The starting design is a 63-residue minibinder that lays its first strand alongside an exposed strand of an ATPase from Halomonas zhuhanensis. The structures and outcomes described here are all computed, and none has been measured.

Target sequence: MKIQTFQDLIEWTQQLHAYLAECLKHCATQQEEARAKWLLEYLADHEATLGQTVANFEKQADPKALHTWVYDYLSHVPITPHQACSSPYAEMSFDDISREIFSLHDQVIALYRYLEGRADIPEARELVNELLKLEEHEAMRLAQQINRARDL

Starting binder: RRYETHDALFVYERAGRTEADVRRLVVRRLEDEGLRFEILSMSIRDLGEEYSVTAEVRVYEDN

Co-folded model of the target and the binder:
Amino acid sequence: MKIQTFQDLIEWTQQLHAYLAECLKHCATQQEEARAKWLLEYLADHEATLGQTVANFEKQADPKALHTWVYDYLSHVPITPHQACSSPYAEMSFDDISREIFSLHDQVIALYRYLEGRADIPEARELVNELLKLEEHEAMRLAQQINRARDL
Amino acid sequence: RRYETHDALFVYERAGRTEADVRRLVVRRLEDEGLRFEILSMSIRDLGEEYSVTAEVRVYEDN
């Protein structure tokens, strides 16, 4: 996927979460360990909702920010959307699934932090900051739920 | 004559480049897009390992 604007970046982010949600949903049907299966089902719903929330931010974003061009930042993008589903979640433990999902979220957060530090265009910086805060908040919520589920 | 103005962010690895090199890279990147353009402003920040460039670019329609 070619990303040339902040709109393309947000759409990449939405697609990443959507592909992950579909992957986790499919793998949950194949997972036989009860706690891992529950986690995959929970994560699938979480990622689908997050993808929809990102899409809603795009609809409400300042057009000036969305149409701002972004060049040559992609050397720091760690994954493509379809690569989010490269792990064998159906065969992974609860802990391995958790670590992989946190790693993917950390990569998205790192990208938005990277861009926030470099975007001197106010409207684009504000958009990046809003999406960064969303992703950080949701990653913290996910961590709390997973820690709670681990204790059960 | 119709035109549109775009804000643009470019990021380049330092890699021994000067600011003059970076200005040339910005121009070349826009030329590679096939644009008829004028750069209205450009601000280059030296971040140590990278340069961050903010530019305003006017793009002309062909008629």

The binder's Asp7, Leu9 and Val11 pair through their backbones with the target's Trp69 and Tyr71, whose rings are covered by the binder's first strand and helix. The binder's other strands reach the target's Tyr114 to Ile121, the end of a helix and the loop after it. Each step changes the working design, the best one so far. Residues numbered above 63 belong to the target, and the rest to the binder unless stated otherwise.

What does Ser52Tyr do on the third strand? It gives a poorer predicted binder. Serine lies against Arg118 and hydrogen bonds to its backbone. The tyrosine cannot be placed reliably, though its ring may simply be too large for the site.

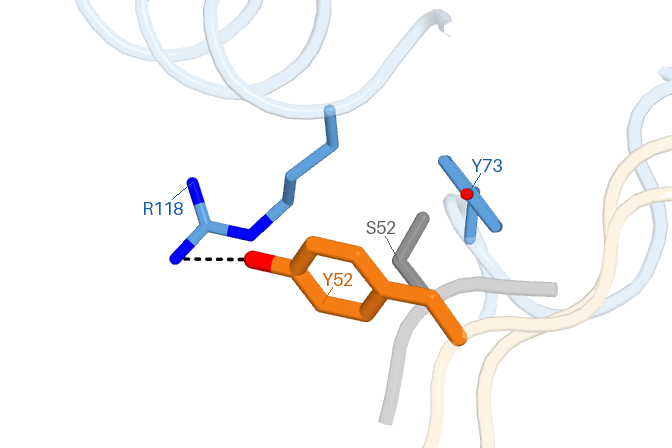
Ser52Tyr with the target's Tyr73 and Arg118; in close-ups the old side chain is gray, the new one orange and target residues blue. The close-ups each come from a single predicted structure, whose polar contacts are dashed; only those that persist from model to model count as bonds in the text.

How does Thr54Arg fare, further along that strand? The prediction is essentially unchanged, and threonine stays. Arginine keeps the contact with Ile121 and adds Asp120, but brings its positive charge near Lys64. Gain and cost may cancel.

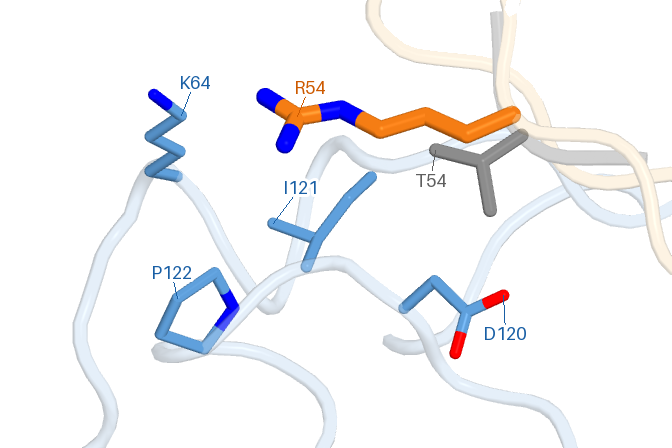
Thr54Arg with the target's Lys64, Asp120 and Ile121.

What happens with Asp7Val, in the paired strand? The result is a poorer predicted binder. Valine preserves the backbone pairing with Trp69 and the contacts with Thr68 and Ile121, but cannot form aspartate's salt bridge to Lys64. Leu9 and Val11 also slip off Arg118, so the cost may go beyond charge.

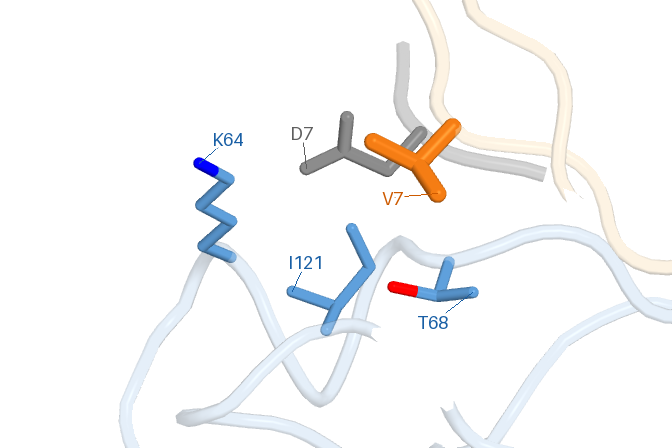
Asp7Val with the target's Lys64, Thr68 and Ile121.

What comes of Glu13Pro, Glu31Arg and Glu50Asp together? They make a far better predicted binder, which becomes the working design. Positions 13 and 31 have no stable target contact before or after. The shorter Asp50 keeps the salt bridge to Arg118 while letting go of Tyr114, and Tyr12 loses its hydrogen bond to Asp72. These contacts do not explain the gain, and no one change can take the credit.

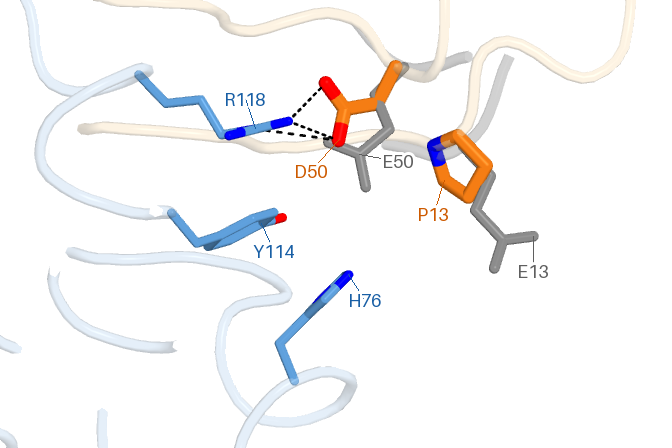
Glu50Asp and Glu13Pro with the target's His76, Tyr114 and Arg118.

Where do Val11Ala, Leu35Phe and Asp50Ala lead? This is a much poorer predicted binder. Ala11 touches Tyr73 but gives up valine's backbone pairing with Tyr71 and its contact with Arg118, while Ala50 loses the salt bridge to that arginine. Phe35, in a loop, rests on Trp69 as leucine did. A looser hold on the target's strand and Arg118 is a plausible cause.

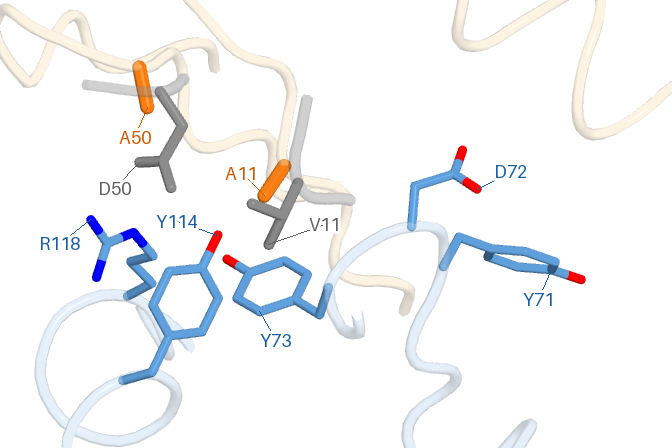
Val11Ala and Asp50Ala with the target's Tyr71, Tyr73, Tyr114 and Arg118.

How do Phe10Leu, Glu33Val and Thr54Tyr affect the design? It becomes a far poorer predicted binder. Leu10 still meets Tyr71 and Tyr54 still meets Ile121, but Val33, on the helix, only grazes the Tyr71 ring that glutamate lay against. Val11 loses both its backbone pairing and Arg118, suggesting that altered packing nearby can unseat the strand.

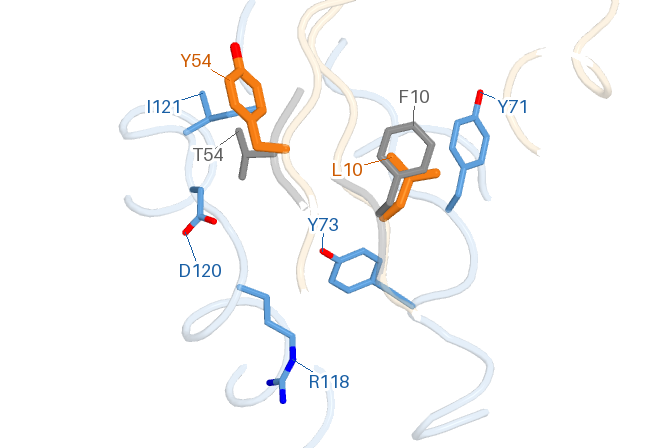
Thr54Tyr and Phe10Leu with the target's Tyr71, Arg118 and Ile121.

What if Asp7Glu and Ala8Val are combined with Glu33Val? Again the outcome is a much poorer predicted binder. Glu7 stays paired with Trp69 and touches Lys64, but loses the salt bridge and Ile121 despite having the same charge. Val8 extends from Trp69 to Tyr71, from which Val33 withdraws. Their separate effects are unknown.

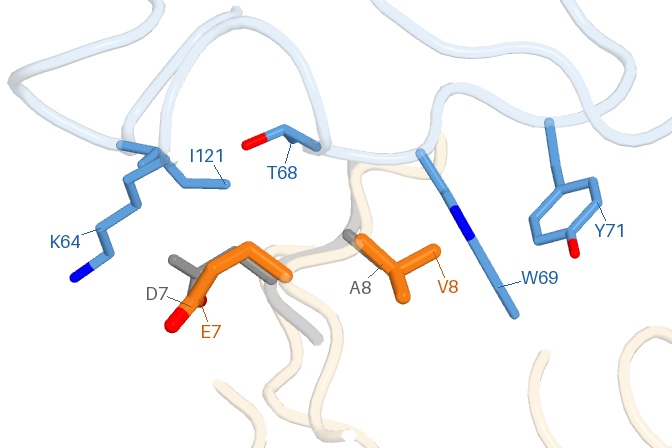
Asp7Glu and Ala8Val with the target's Lys64, Trp69, Tyr71 and Ile121.

What does Ala8Leu do alone? It yields a far poorer predicted binder. Alanine touches just Trp69, whereas leucine reaches Tyr71 too. Meanwhile Val11 loses its backbone pairing and Val59 leaves Trp69. The larger side chain probably acts as a wedge, adding a contact at the expense of the fit around it.

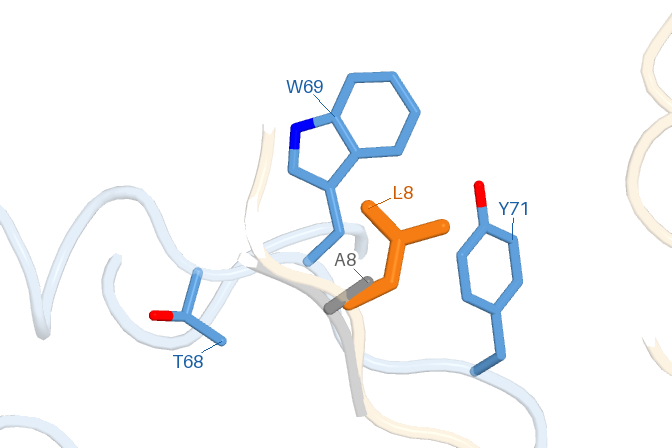
Ala8Leu with the target's Thr68, Trp69 and Tyr71.

How does the set Val11Ala, Arg45Leu and Val59Lys perform? It is a much poorer predicted binder. Ala11 again trades Tyr71 and Arg118 for Tyr73. On the second strand, leucine cannot replace arginine's salt bridge to Asp120 or its hydrogen bond to the Gly117 backbone. Lys59 remains on Trp69. The losses at either 11 or 45 could be responsible.

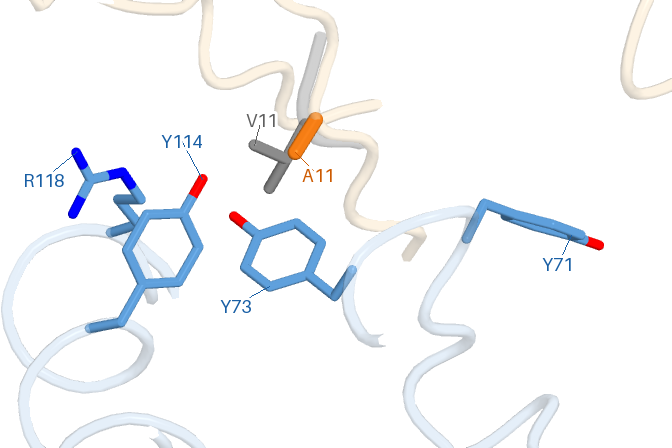
Val11Ala with the target's Tyr71, Tyr73, Tyr114 and Arg118.

What is the effect of Val11Ile? It produces a better predicted binder and joins the working design. Isoleucine keeps valine's contacts, adds Asp72, Leu74 and Tyr114, and extends the backbone pairing to Tyr73. Both residues are branched at the beta carbon, which suits a strand, and the extra carbon seems to fill space between the target's strand and helix.

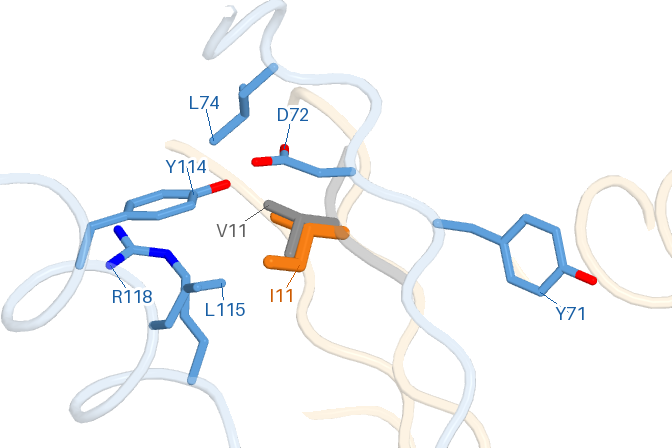
Val11Ile with the target's Tyr71, Asp72, Leu74, Tyr114 and Arg118.

What follows from Leu9Gln, Phe10Ile and Pro13Ala? They give a far poorer predicted binder. Gln9 stays paired and hydrogen bonds to the backbone of Arg118, Asp120 and Ile121, but loses leucine's packing against Arg118. Ile10 keeps Tyr71. Pro13 now rests on Tyr73 and Leu74 in the working design, and alanine loses both. The new hydrogen bonds, which must displace water, apparently do not repay the lost packing.

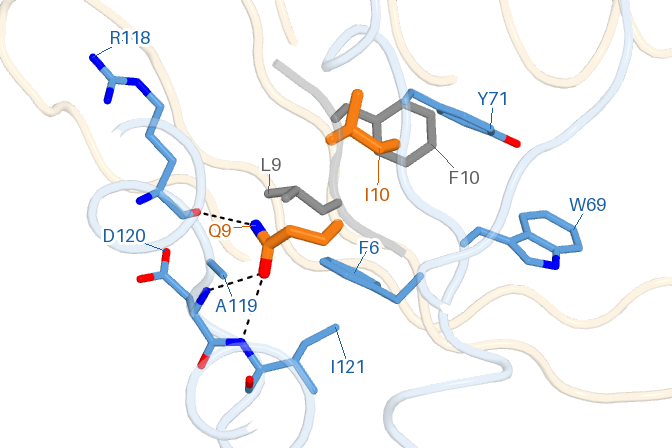
Leu9Gln and Phe10Ile with the target's Tyr71, Arg118, Asp120 and Ile121.

What about the consecutive changes Ile11Ser, Tyr12Trp and Pro13Ser? A much poorer predicted binder results. Ser11 touches Tyr73 and hydrogen bonds to Tyr114, but forfeits isoleucine's backbone pairing and broad packing. Trp12 leaves Tyr73 and merely brushes Asp72, and Ser13 has no lasting contact. This end of the strand appears to come loose.

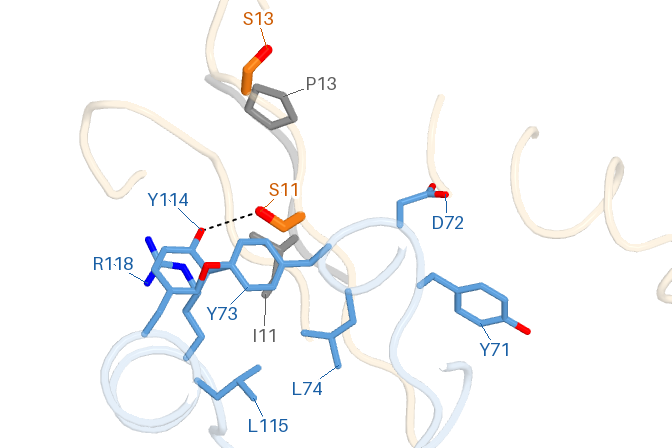
Ile11Ser and Pro13Ser with the target's Tyr71, Tyr73, Leu74 and Tyr114.

How do Asp7Glu, Leu9Val and Leu47Ala turn out? The design is a poorer predicted binder. Asp7 by now lies near the like-charged Glu123 and has no salt bridge to Lys64; glutamate avoids Glu123 and touches Lys64, but loses Ile121. Val9 swaps Arg118 and Ala119 for Ile121 and the target's Phe6, and Ala47, in a loop, hardly reaches Arg118. Ile11 also loses its pairing with Tyr73. Thinner cover over Arg118 may contribute.

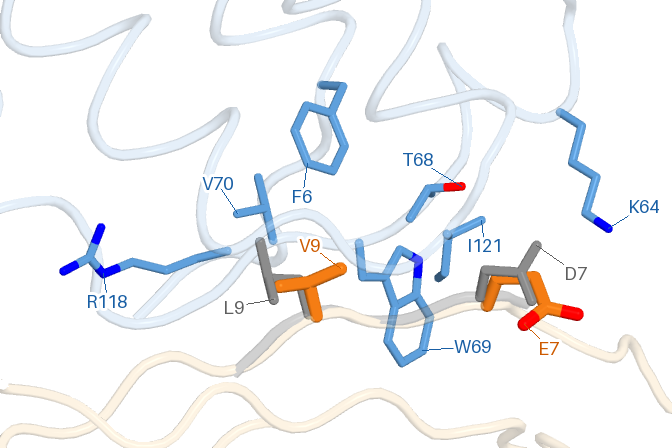
Leu9Val and Asp7Glu with the target's Phe6, Lys64, Arg118 and Ile121.

What do His6Ser, Tyr12Gln and Val59Met bring? They make a far poorer predicted binder. Ser6 and Met59 both still touch Trp69, but histidine's hydrogen bond to it is gone. Gln12 loses tyrosine's contact with Tyr73, and Ile11 parts from Asp72, Tyr73 and Leu74. Both ends of the paired strand seem less secure.

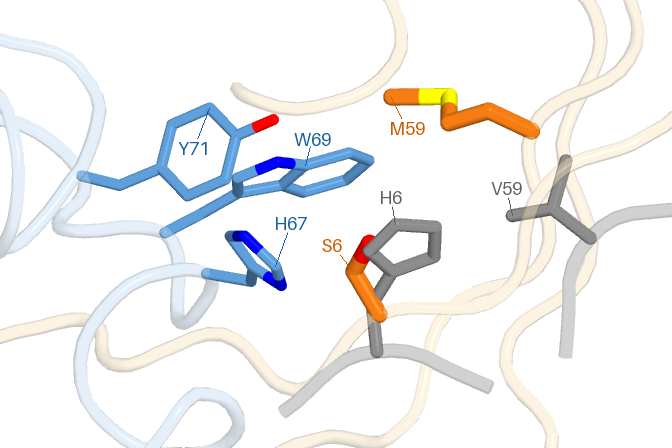
His6Ser and Val59Met with the target's His67, Trp69 and Tyr71.

How does Ser52Met compare? It is a poorer predicted binder. Methionine lies against Asp120 as well as Arg118, but has no hydroxyl to bond with the Arg118 backbone. Here a short polar side chain appears to be worth more than added surface.

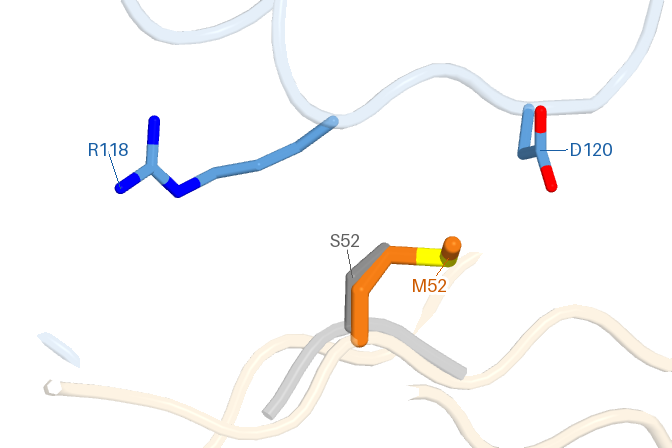
Ser52Met with the target's Arg118 and Asp120.

What happens with Leu9Arg? It gives a much poorer predicted binder. Leucine pairs with Trp69 and Tyr71 and tucks against Arg118 and Ala119. The model leaves the arginine's position uncertain, so any reason is tentative, but a long positive side chain would be awkward in a sheltered site beside Arg118.

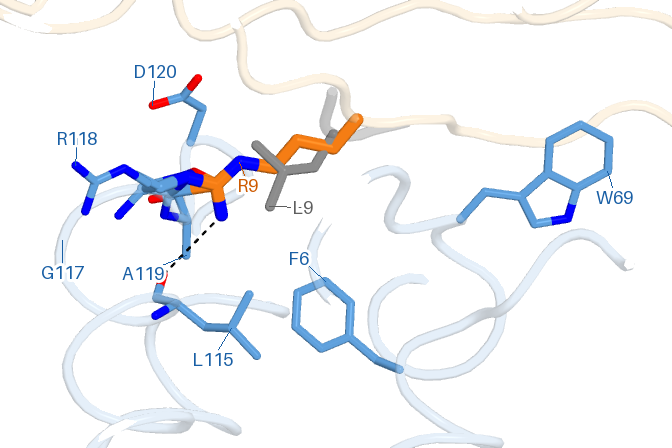
Leu9Arg with the target's Phe6, Trp69, Arg118 and Ala119.

What results from Phe10Tyr, Glu33Asp and Ser52Lys? The combination is a far poorer predicted binder. Tyr10 stays on Tyr71, while position 33 trades a faint contact with that ring for faint ones with the target's Lys2 and Gln4. Lys52 gains a salt bridge to Asp120 but, like methionine, loses the bond to the Arg118 backbone. Ile11 also leaves Asp72 and Leu74. The lost bond may matter, though the changes cannot be separated.

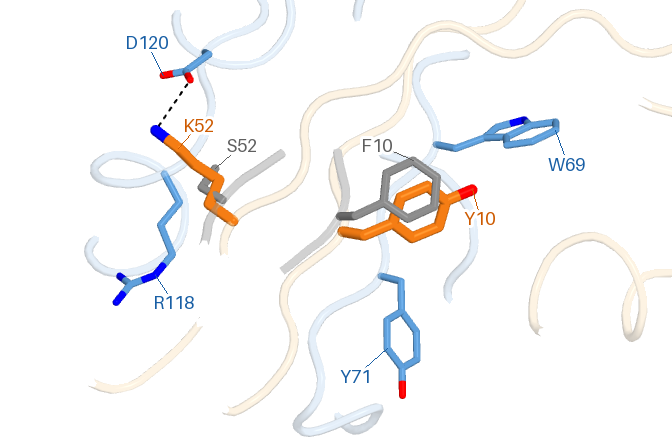
Ser52Lys and Phe10Tyr with the target's Tyr71, Arg118 and Asp120.

The best design overall carries Val11Ile, Glu13Pro, Glu31Arg and Glu50Asp. It is a far better predicted binder than the start, and its interface is modelled with confidence.

Final binder: RRYETHDALFIYPRAGRTEADVRRLVVRRLRDEGLRFEILSMSIRDLGEDYSVTAEVRVYEDN

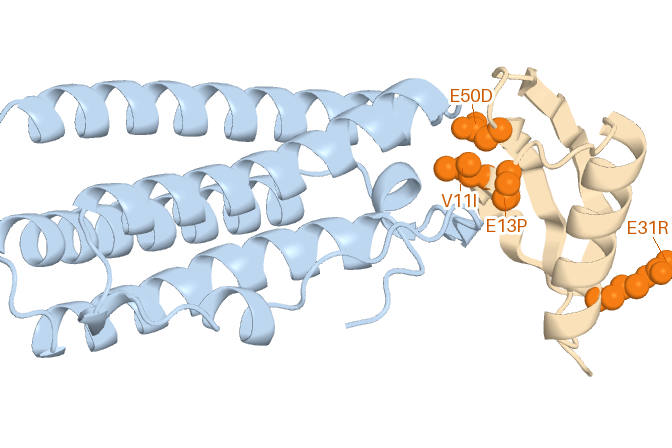
The whole final complex, with the target pale blue, the binder pale orange and side chains that differ from the start as orange spheres.

For this target, the predictions favor an unbroken strand pairing from Trp69 to Tyr73, carried by binder positions 7, 9 and 11. Single changes support aspartate over valine at 7, a small alanine at 8, nonpolar leucine at 9, branched isoleucine at 11, and serine at 52 for its bond to the Arg118 backbone. Position 54 tolerates arginine without gain.

With less certainty, since they changed only in groups, the predictions favor His6 on Trp69, Phe10 on Tyr71, Tyr12 and Pro13 on Tyr73, and Leu47 on Arg118, along with the charge pairs of Arg45 with Asp120 and Asp50 with Arg118. They argue against bulk at 8 or 52, a polar or charged residue at 9, a small one at 11, and extra contacts that come at the cost of the backbone pairing.